User: The target is a nuclease from Gemmataceae.

Target sequence: MAKQDPVLKELRSAAKGLLFPSETDAPLEAFAWPGGDGPPDEAAVRANAKVDAEVPVERLTLADLTRTIPDEGRGPFLPLFAVLAHHLSGAAVFKVGETEIDVYIVGRTTDGRYAGVKTKVVET

Starting binder sequence: SAQAEREEAEEARLPPEMRRAVQRGYERLKRAPSIAAFARGLRNEGEYNAEEILTIIIHALRRARRNQ

Co-folded model of the target and the binder:
């Protein structure tokens, strides 16, 4: 049934109960943004997340992000990462800020929007 | 397409064991009740670590997309 956004529904289901580890564990929330001509890039993240010009943005792969999770904690994320890889093309990770970091895992849907999951990480 | 060719080239550069794992993963994916169940099944079997499982997932899903 297409009454709800099926991509966001599946992402929310796969993210339910997960906490992304850092100094403050945080849930992962599904989100969508208006799309652009191609895969999401730093400029798209800055515009949609309203990132001030002086705030740093770092781009990572999903594999890079996975390596930041302690090995014994990685398994529960694999279903979510599979759902992301299934629905999204050009998926990338964007870490926004310092110390209190917003993390966006975002790619392009077949209907041209940007979608993914976001969380908050504290790194000191 | 250029993206499909890049994806195939990345898969071809995997070690032989991982290429075989991707092939078996793709066959499992076709029978899985959902993408999340596919990933949980790989995890529960315990044959591969999380990075290897992520590799299998990514390449199997890319194959599935290309074959639609």

Model: All structures and binding changes here are computed predictions, not measurements.

User: For the first trial, does p.Arg28Met in the binder favour or disfavour binding?

Model: It favours predicted binding, and the variant becomes the incumbent, the design on which further substitutions build. Neither arginine nor methionine at this helix 2 position keeps a steady hold on the target. Elsewhere, binder Arg43 shifts its packing from target Pro76 to Leu78, but no direct contact explains the gain.

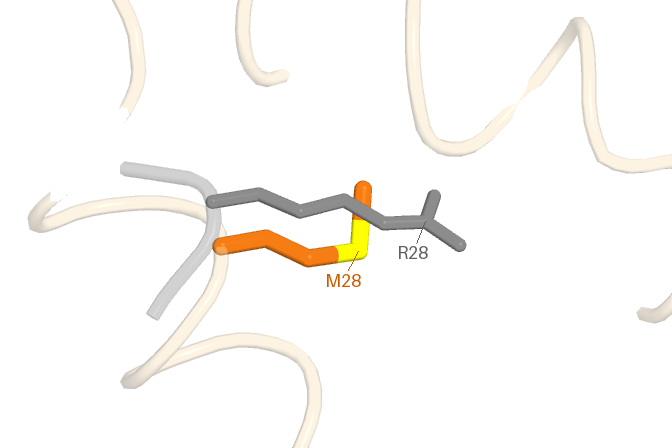
The p.Arg28Met site, old side chain gray and new orange, with no target residue (blue in close-ups) near enough to draw. Dashes in these pictures mark polar contacts in a single prediction; some don't hold up in repeat predictions, and the text doesn't count them.

User: Does p.Arg65Phe leave binding intact?

Model: No, it severely impairs predicted binding. Binder Arg65, on helix 4, hydrogen bonds to the backbone of target Ala85. A phenylalanine side chain cannot donate that bond, and the variant has no reliable placement on the target.

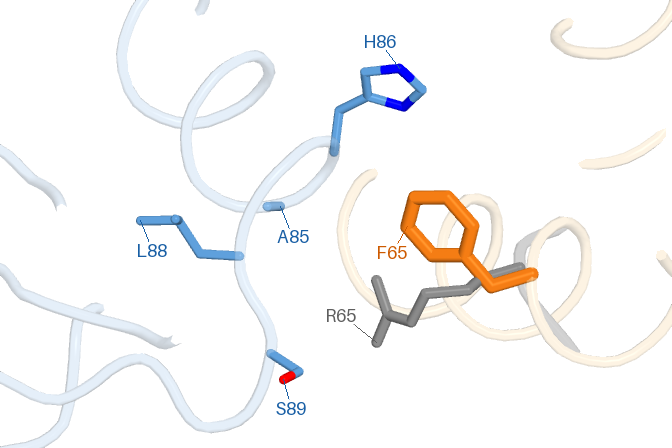
Binder p.Arg65Phe beside target Ala85, His86, Leu88 and Ser89.

User: Is p.Gln3Glu beneficial, detrimental or neutral?

Model: Neutral in the prediction, so the incumbent keeps Gln3. Both side chains only graze target Gly90 from helix 1, which may be why the added charge matters little.

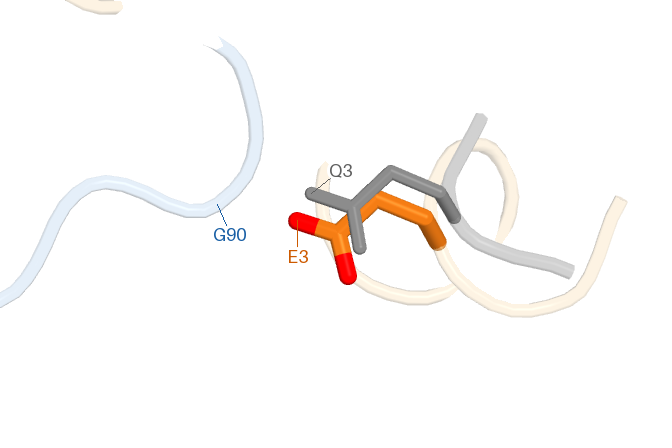
Binder p.Gln3Glu near target Gly90.

User: Does p.Arg65Tyr favour or disfavour binding?

Model: It strongly disfavours modelled binding. The arginine that bonds to the backbone of target Ala85 is gone, and no dependable complex emerges. Tyrosine's hydroxyl can donate a hydrogen bond, but on a rigid ring it seems a poor substitute for arginine's flexible reach.

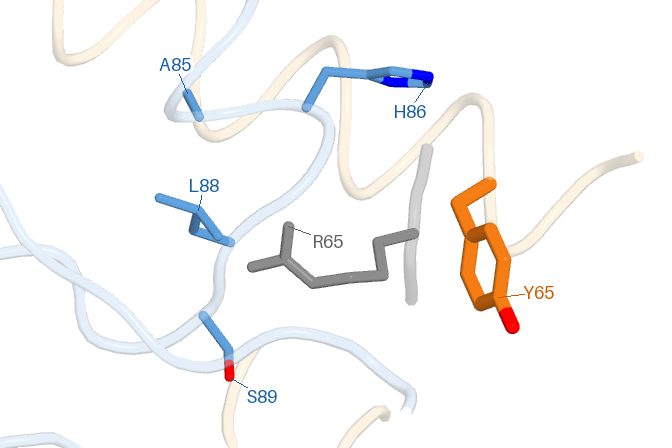
Binder p.Arg65Tyr beside target Ala85, His86, Leu88 and Ser89.

User: Does binding survive p.Leu54Tyr intact?

Model: No, predicted binding falls sharply. Binder Leu54, on helix 4, nestles against target Leu62, Ala63 and Phe81. Tyrosine may be too large for that hydrophobic patch, though the variant's structure is too uncertain to show a clash.

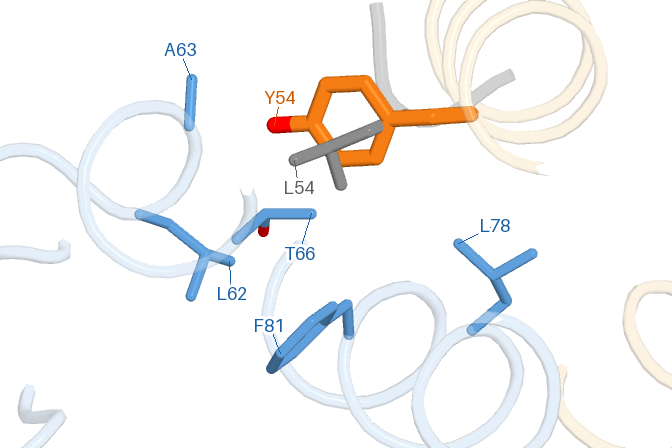
Binder p.Leu54Tyr with target Leu62, Ala63, Thr66, Leu78 and Phe81.

User: Choose one label for p.Leu54Ile: beneficial, detrimental or neutral.

Model: Detrimental, by a large computed margin. Leucine's fit against target Leu62, Ala63 and Phe81 gives way to an uncertain binding mode. Isoleucine has the same size and similar hydrophobicity but branches nearer the backbone, which suggests that shape matters here.

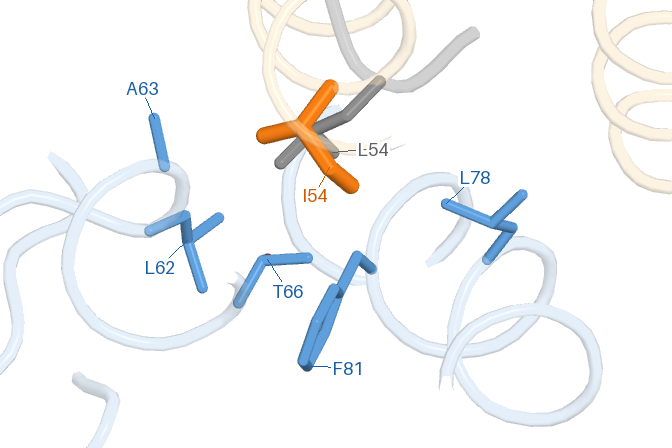
Binder p.Leu54Ile with target Leu62, Ala63, Thr66, Leu78 and Phe81.

User: Comment on whether p.Glu51Arg favours or disfavours binding.

Model: It heavily disfavours predicted binding. Binder Glu51, on helix 4, lies against target Arg67 and forms salt bridges with it and Arg74. The variant cannot be placed with confidence, plausibly because reversing the charge turns attraction into repulsion.

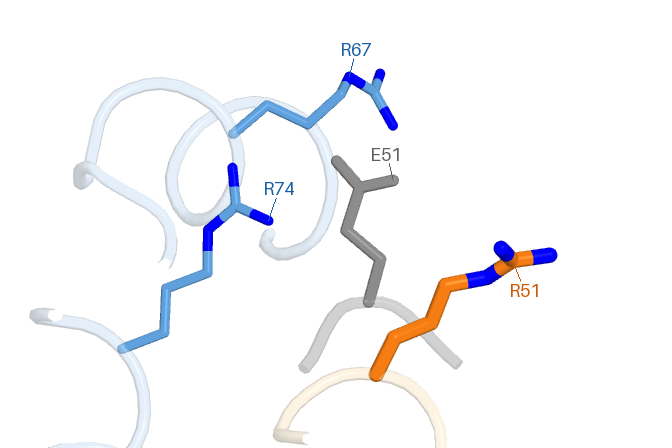
Binder p.Glu51Arg with target Arg67 and Arg74.

User: Does p.Glu51Asp leave binding intact?

Model: No, it impairs modelled binding, though less than arginine does. Aspartate keeps the salt bridge to target Arg74 but loses both the bridge and the packing with Arg67. The charge suits the site, yet a side chain one carbon shorter apparently cannot reach both partners.

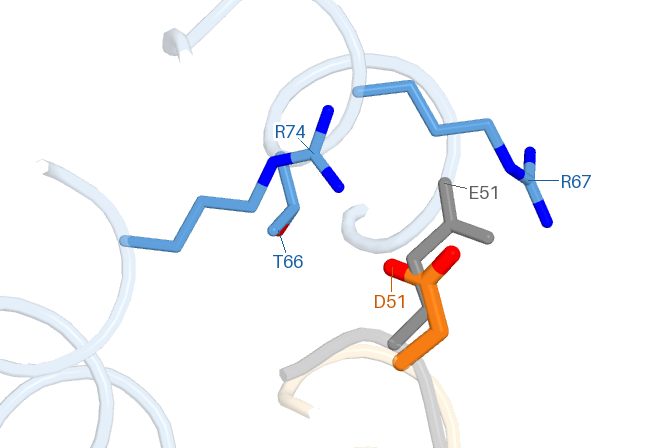
Binder p.Glu51Asp with target Thr66, Arg67 and Arg74.

User: Which label fits p.Leu54Phe: beneficial, detrimental or neutral?

Model: Detrimental, with a large predicted loss. No trustworthy arrangement replaces leucine's packing against target Leu62, Ala63 and Phe81. Since phenylalanine also fails, tyrosine's hydroxyl is unlikely to be the whole problem, and the ring itself probably fits poorly.

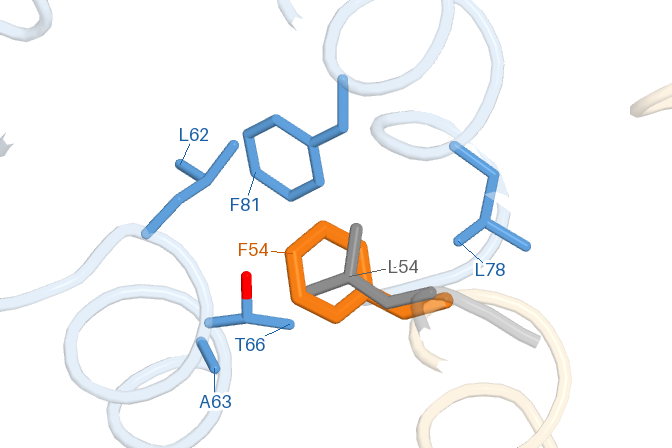
Binder p.Leu54Phe with target Leu62, Ala63, Thr66, Leu78 and Phe81.

User: Does p.Ile35Val favour or disfavour binding?

Model: It strongly favours predicted binding and joins p.Arg28Met in the incumbent. Valine, on helix 3, touches target Ala82, Val83 and His86 just as isoleucine does, while binder Arg43 regains contact with target Pro76. Trimming a carbon may let the helix settle more comfortably, but such similar contacts do not explain the size of the gain.

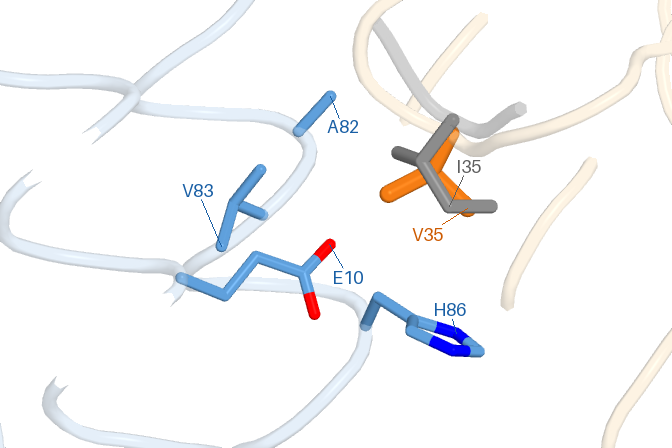
Binder p.Ile35Val with target Glu10, Ala82, Val83 and His86.

User: Is binding preserved with p.Leu61Lys?

Model: No, it is predicted to be far weaker. Binder Leu61, on helix 4, rests against target Ala85 and His86, whereas the lysine variant finds no convincing position. A likely cause is the cost of partly burying a charge where a hydrophobic side chain sits.

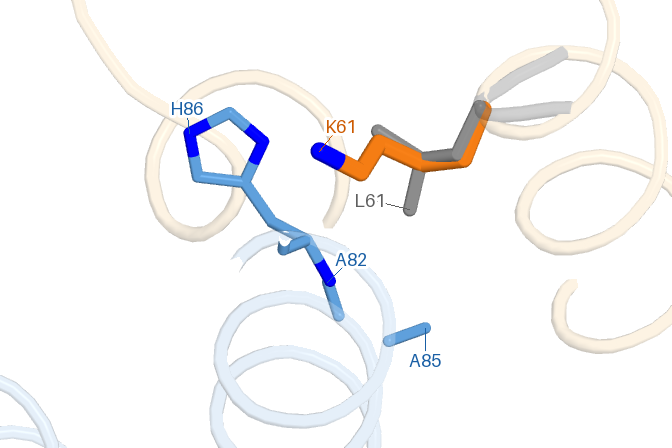
The p.Leu61Lys variant laid onto the incumbent's pose, with target Ala82, Ala85 and His86.

User: Is p.Leu54Val beneficial, detrimental or neutral?

Model: Strongly detrimental in the prediction. Valine still meets target Leu62 and Ala63 and picks up Thr66, but it loses Phe81, probably because it is too short. Elsewhere, binder Ala39 gains target Leu78, binder Arg65 adds a hydrogen bond to the backbone of target Leu88, and binder Arg43 loses target Pro76. The added contacts evidently do not compensate.

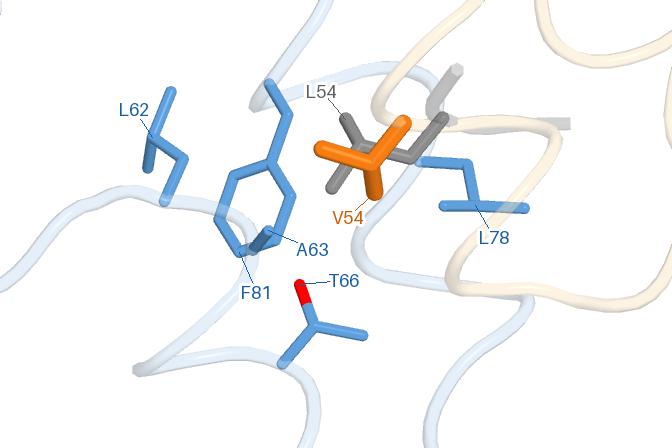
Binder p.Leu54Val with target Leu62, Ala63, Thr66, Leu78 and Phe81.

User: Does p.Arg65Met work for or against binding?

Model: Against it, as modelled. Methionine gives up the hydrogen bond to the backbone of target Ala85 and only brushes His86. Binder Val35 also loses its packing with target Val83, as does binder Glu51 with target Arg67. Length and flexibility seem insufficient without a hydrogen bond donor.

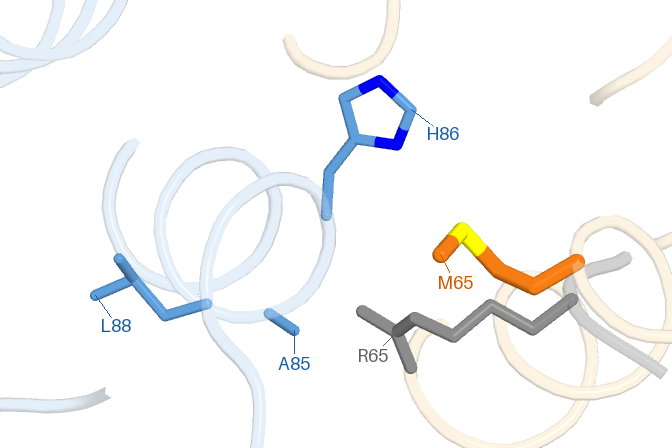
Binder p.Arg65Met beside target Ala85, His86 and Leu88.

User: Does p.Arg65Pro leave binding intact?

Model: No, it weakens predicted binding. The bond to the backbone of target Ala85 disappears, and proline makes no lasting contact in its place. It may also disturb the end of helix 4, although the missing arginine is what all the substitutions here share.

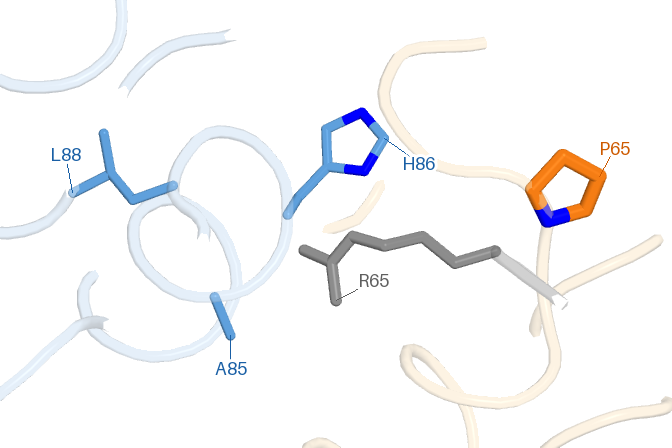
Binder p.Arg65Pro beside target Ala85, His86 and Leu88.

User: Choose a label for p.Arg43Trp: beneficial, detrimental or neutral.

Model: Beneficial in the prediction, so the incumbent now carries p.Arg28Met + p.Ile35Val + p.Arg43Trp. At this helix 3 position, arginine lies against target Gly75 and Pro76, while tryptophan covers Gly75 and Leu78. Binder Ala39 and Ala50 also gain contact with target Leu78. Glycine's lack of a side chain plausibly leaves room for the broad ring, which may help close a hydrophobic cluster around that leucine.

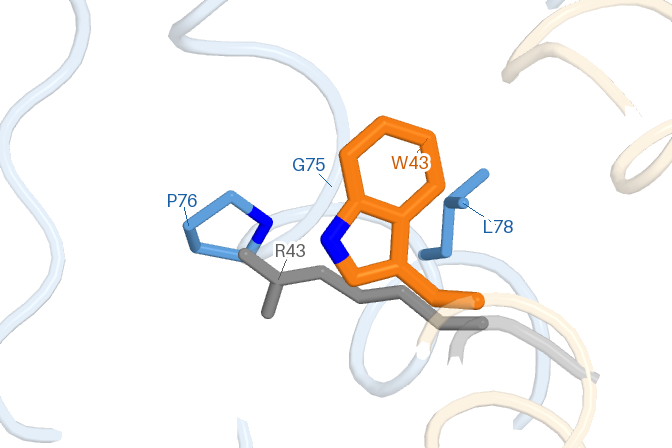
Binder p.Arg43Trp with target Gly75, Pro76 and Leu78.

User: Does p.Ala39Leu favour or disfavour binding?

Model: It greatly disfavours computed binding. Binder Ala39, on helix 3, tucks its methyl group against target Leu78 and Pro79. With leucine there, the bound arrangement is unresolved. The extra bulk probably holds the two surfaces apart.

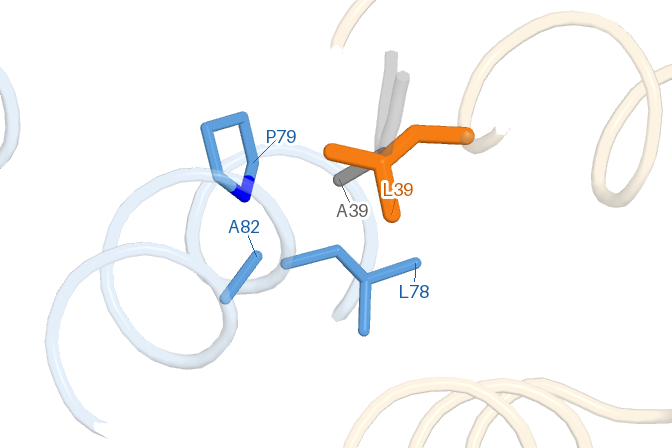
Binder p.Ala39Leu with target Leu78, Pro79 and Ala82.

User: Does binding stay intact with p.Ala50Asp?

Model: No, it is expected to suffer badly. Binder Ala50, on helix 4, contacts target Arg74 and Leu78. Aspartate stays against Arg74 and forms a salt bridge with it, but loses Leu78 and sits near the negative charge of target Asp71. Binder Ala39 also loses target Leu78 and Pro79, and binder Arg40 loses Pro79. Repulsion and loosened packing likely outweigh the new bridge.

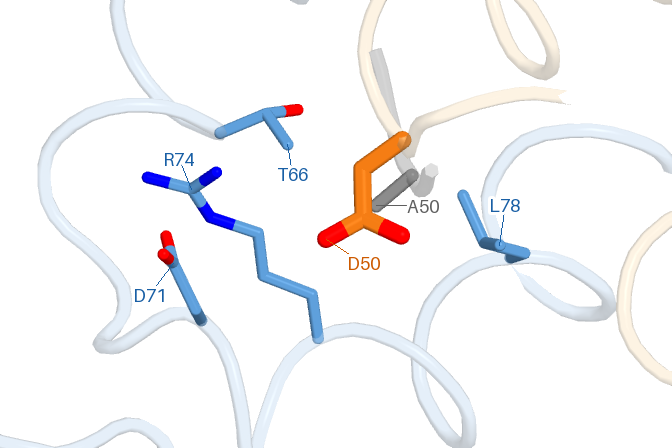
Binder p.Ala50Asp with target Thr66, Asp71, Arg74 and Leu78.

User: Which design comes out best overall?

Model: The incumbent with p.Arg28Met + p.Ile35Val + p.Arg43Trp. Its interface is modelled with confidence, and its predicted binding is far better than that of the starting design.

Final sequence: SAQAEREEAEEARLPPEMRRAVQRGYEMLKRAPSVAAFARGLWNEGEYNAEEILTIIIHALRRARRNQ

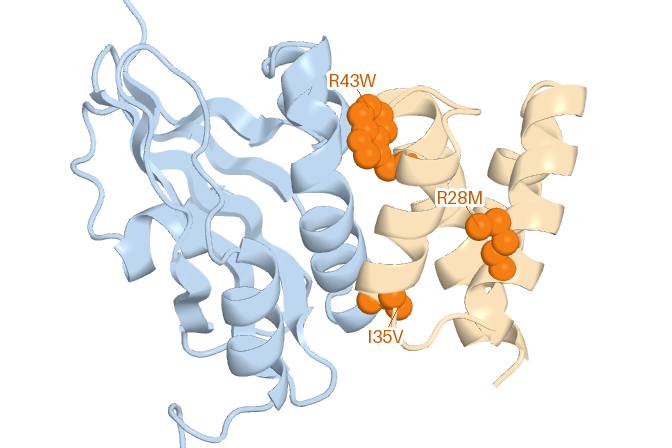
The final complex, target pale blue and binder pale orange, with the side chains of p.Arg28Met + p.Ile35Val + p.Arg43Trp as orange spheres.

User: What does this target want from a binder?

Model: The predictions favour a closely fitted, mostly hydrophobic face on binder helices 3 and 4. On helix 3, that means compact Val35 against target Ala82, Val83 and His86, small Ala39 against target Leu78 and Pro79, and broad Trp43 over target Gly75 and Leu78. On helix 4, it means small Ala50 by target Leu78, Leu54 against target Leu62, Ala63 and Phe81, and nonpolar Leu61 against target Ala85 and His86. Binder Arg40, Ile53 and Ile57 add packing but are untested, and binder Met28 is favoured without steady target contact.

Two polar anchors complete the face. Binder Glu51 has the charge and length to pair with target Arg67, and binder Arg65 donates a hydrogen bond to the backbone of target Ala85.

In the binder, the predictions disfavour bulk at 39, negative charge at 50, a shorter or positive side chain at 51, aromatic or beta-branched residues at 54, lysine at 61, and giving up arginine at 65, especially for an aromatic ring.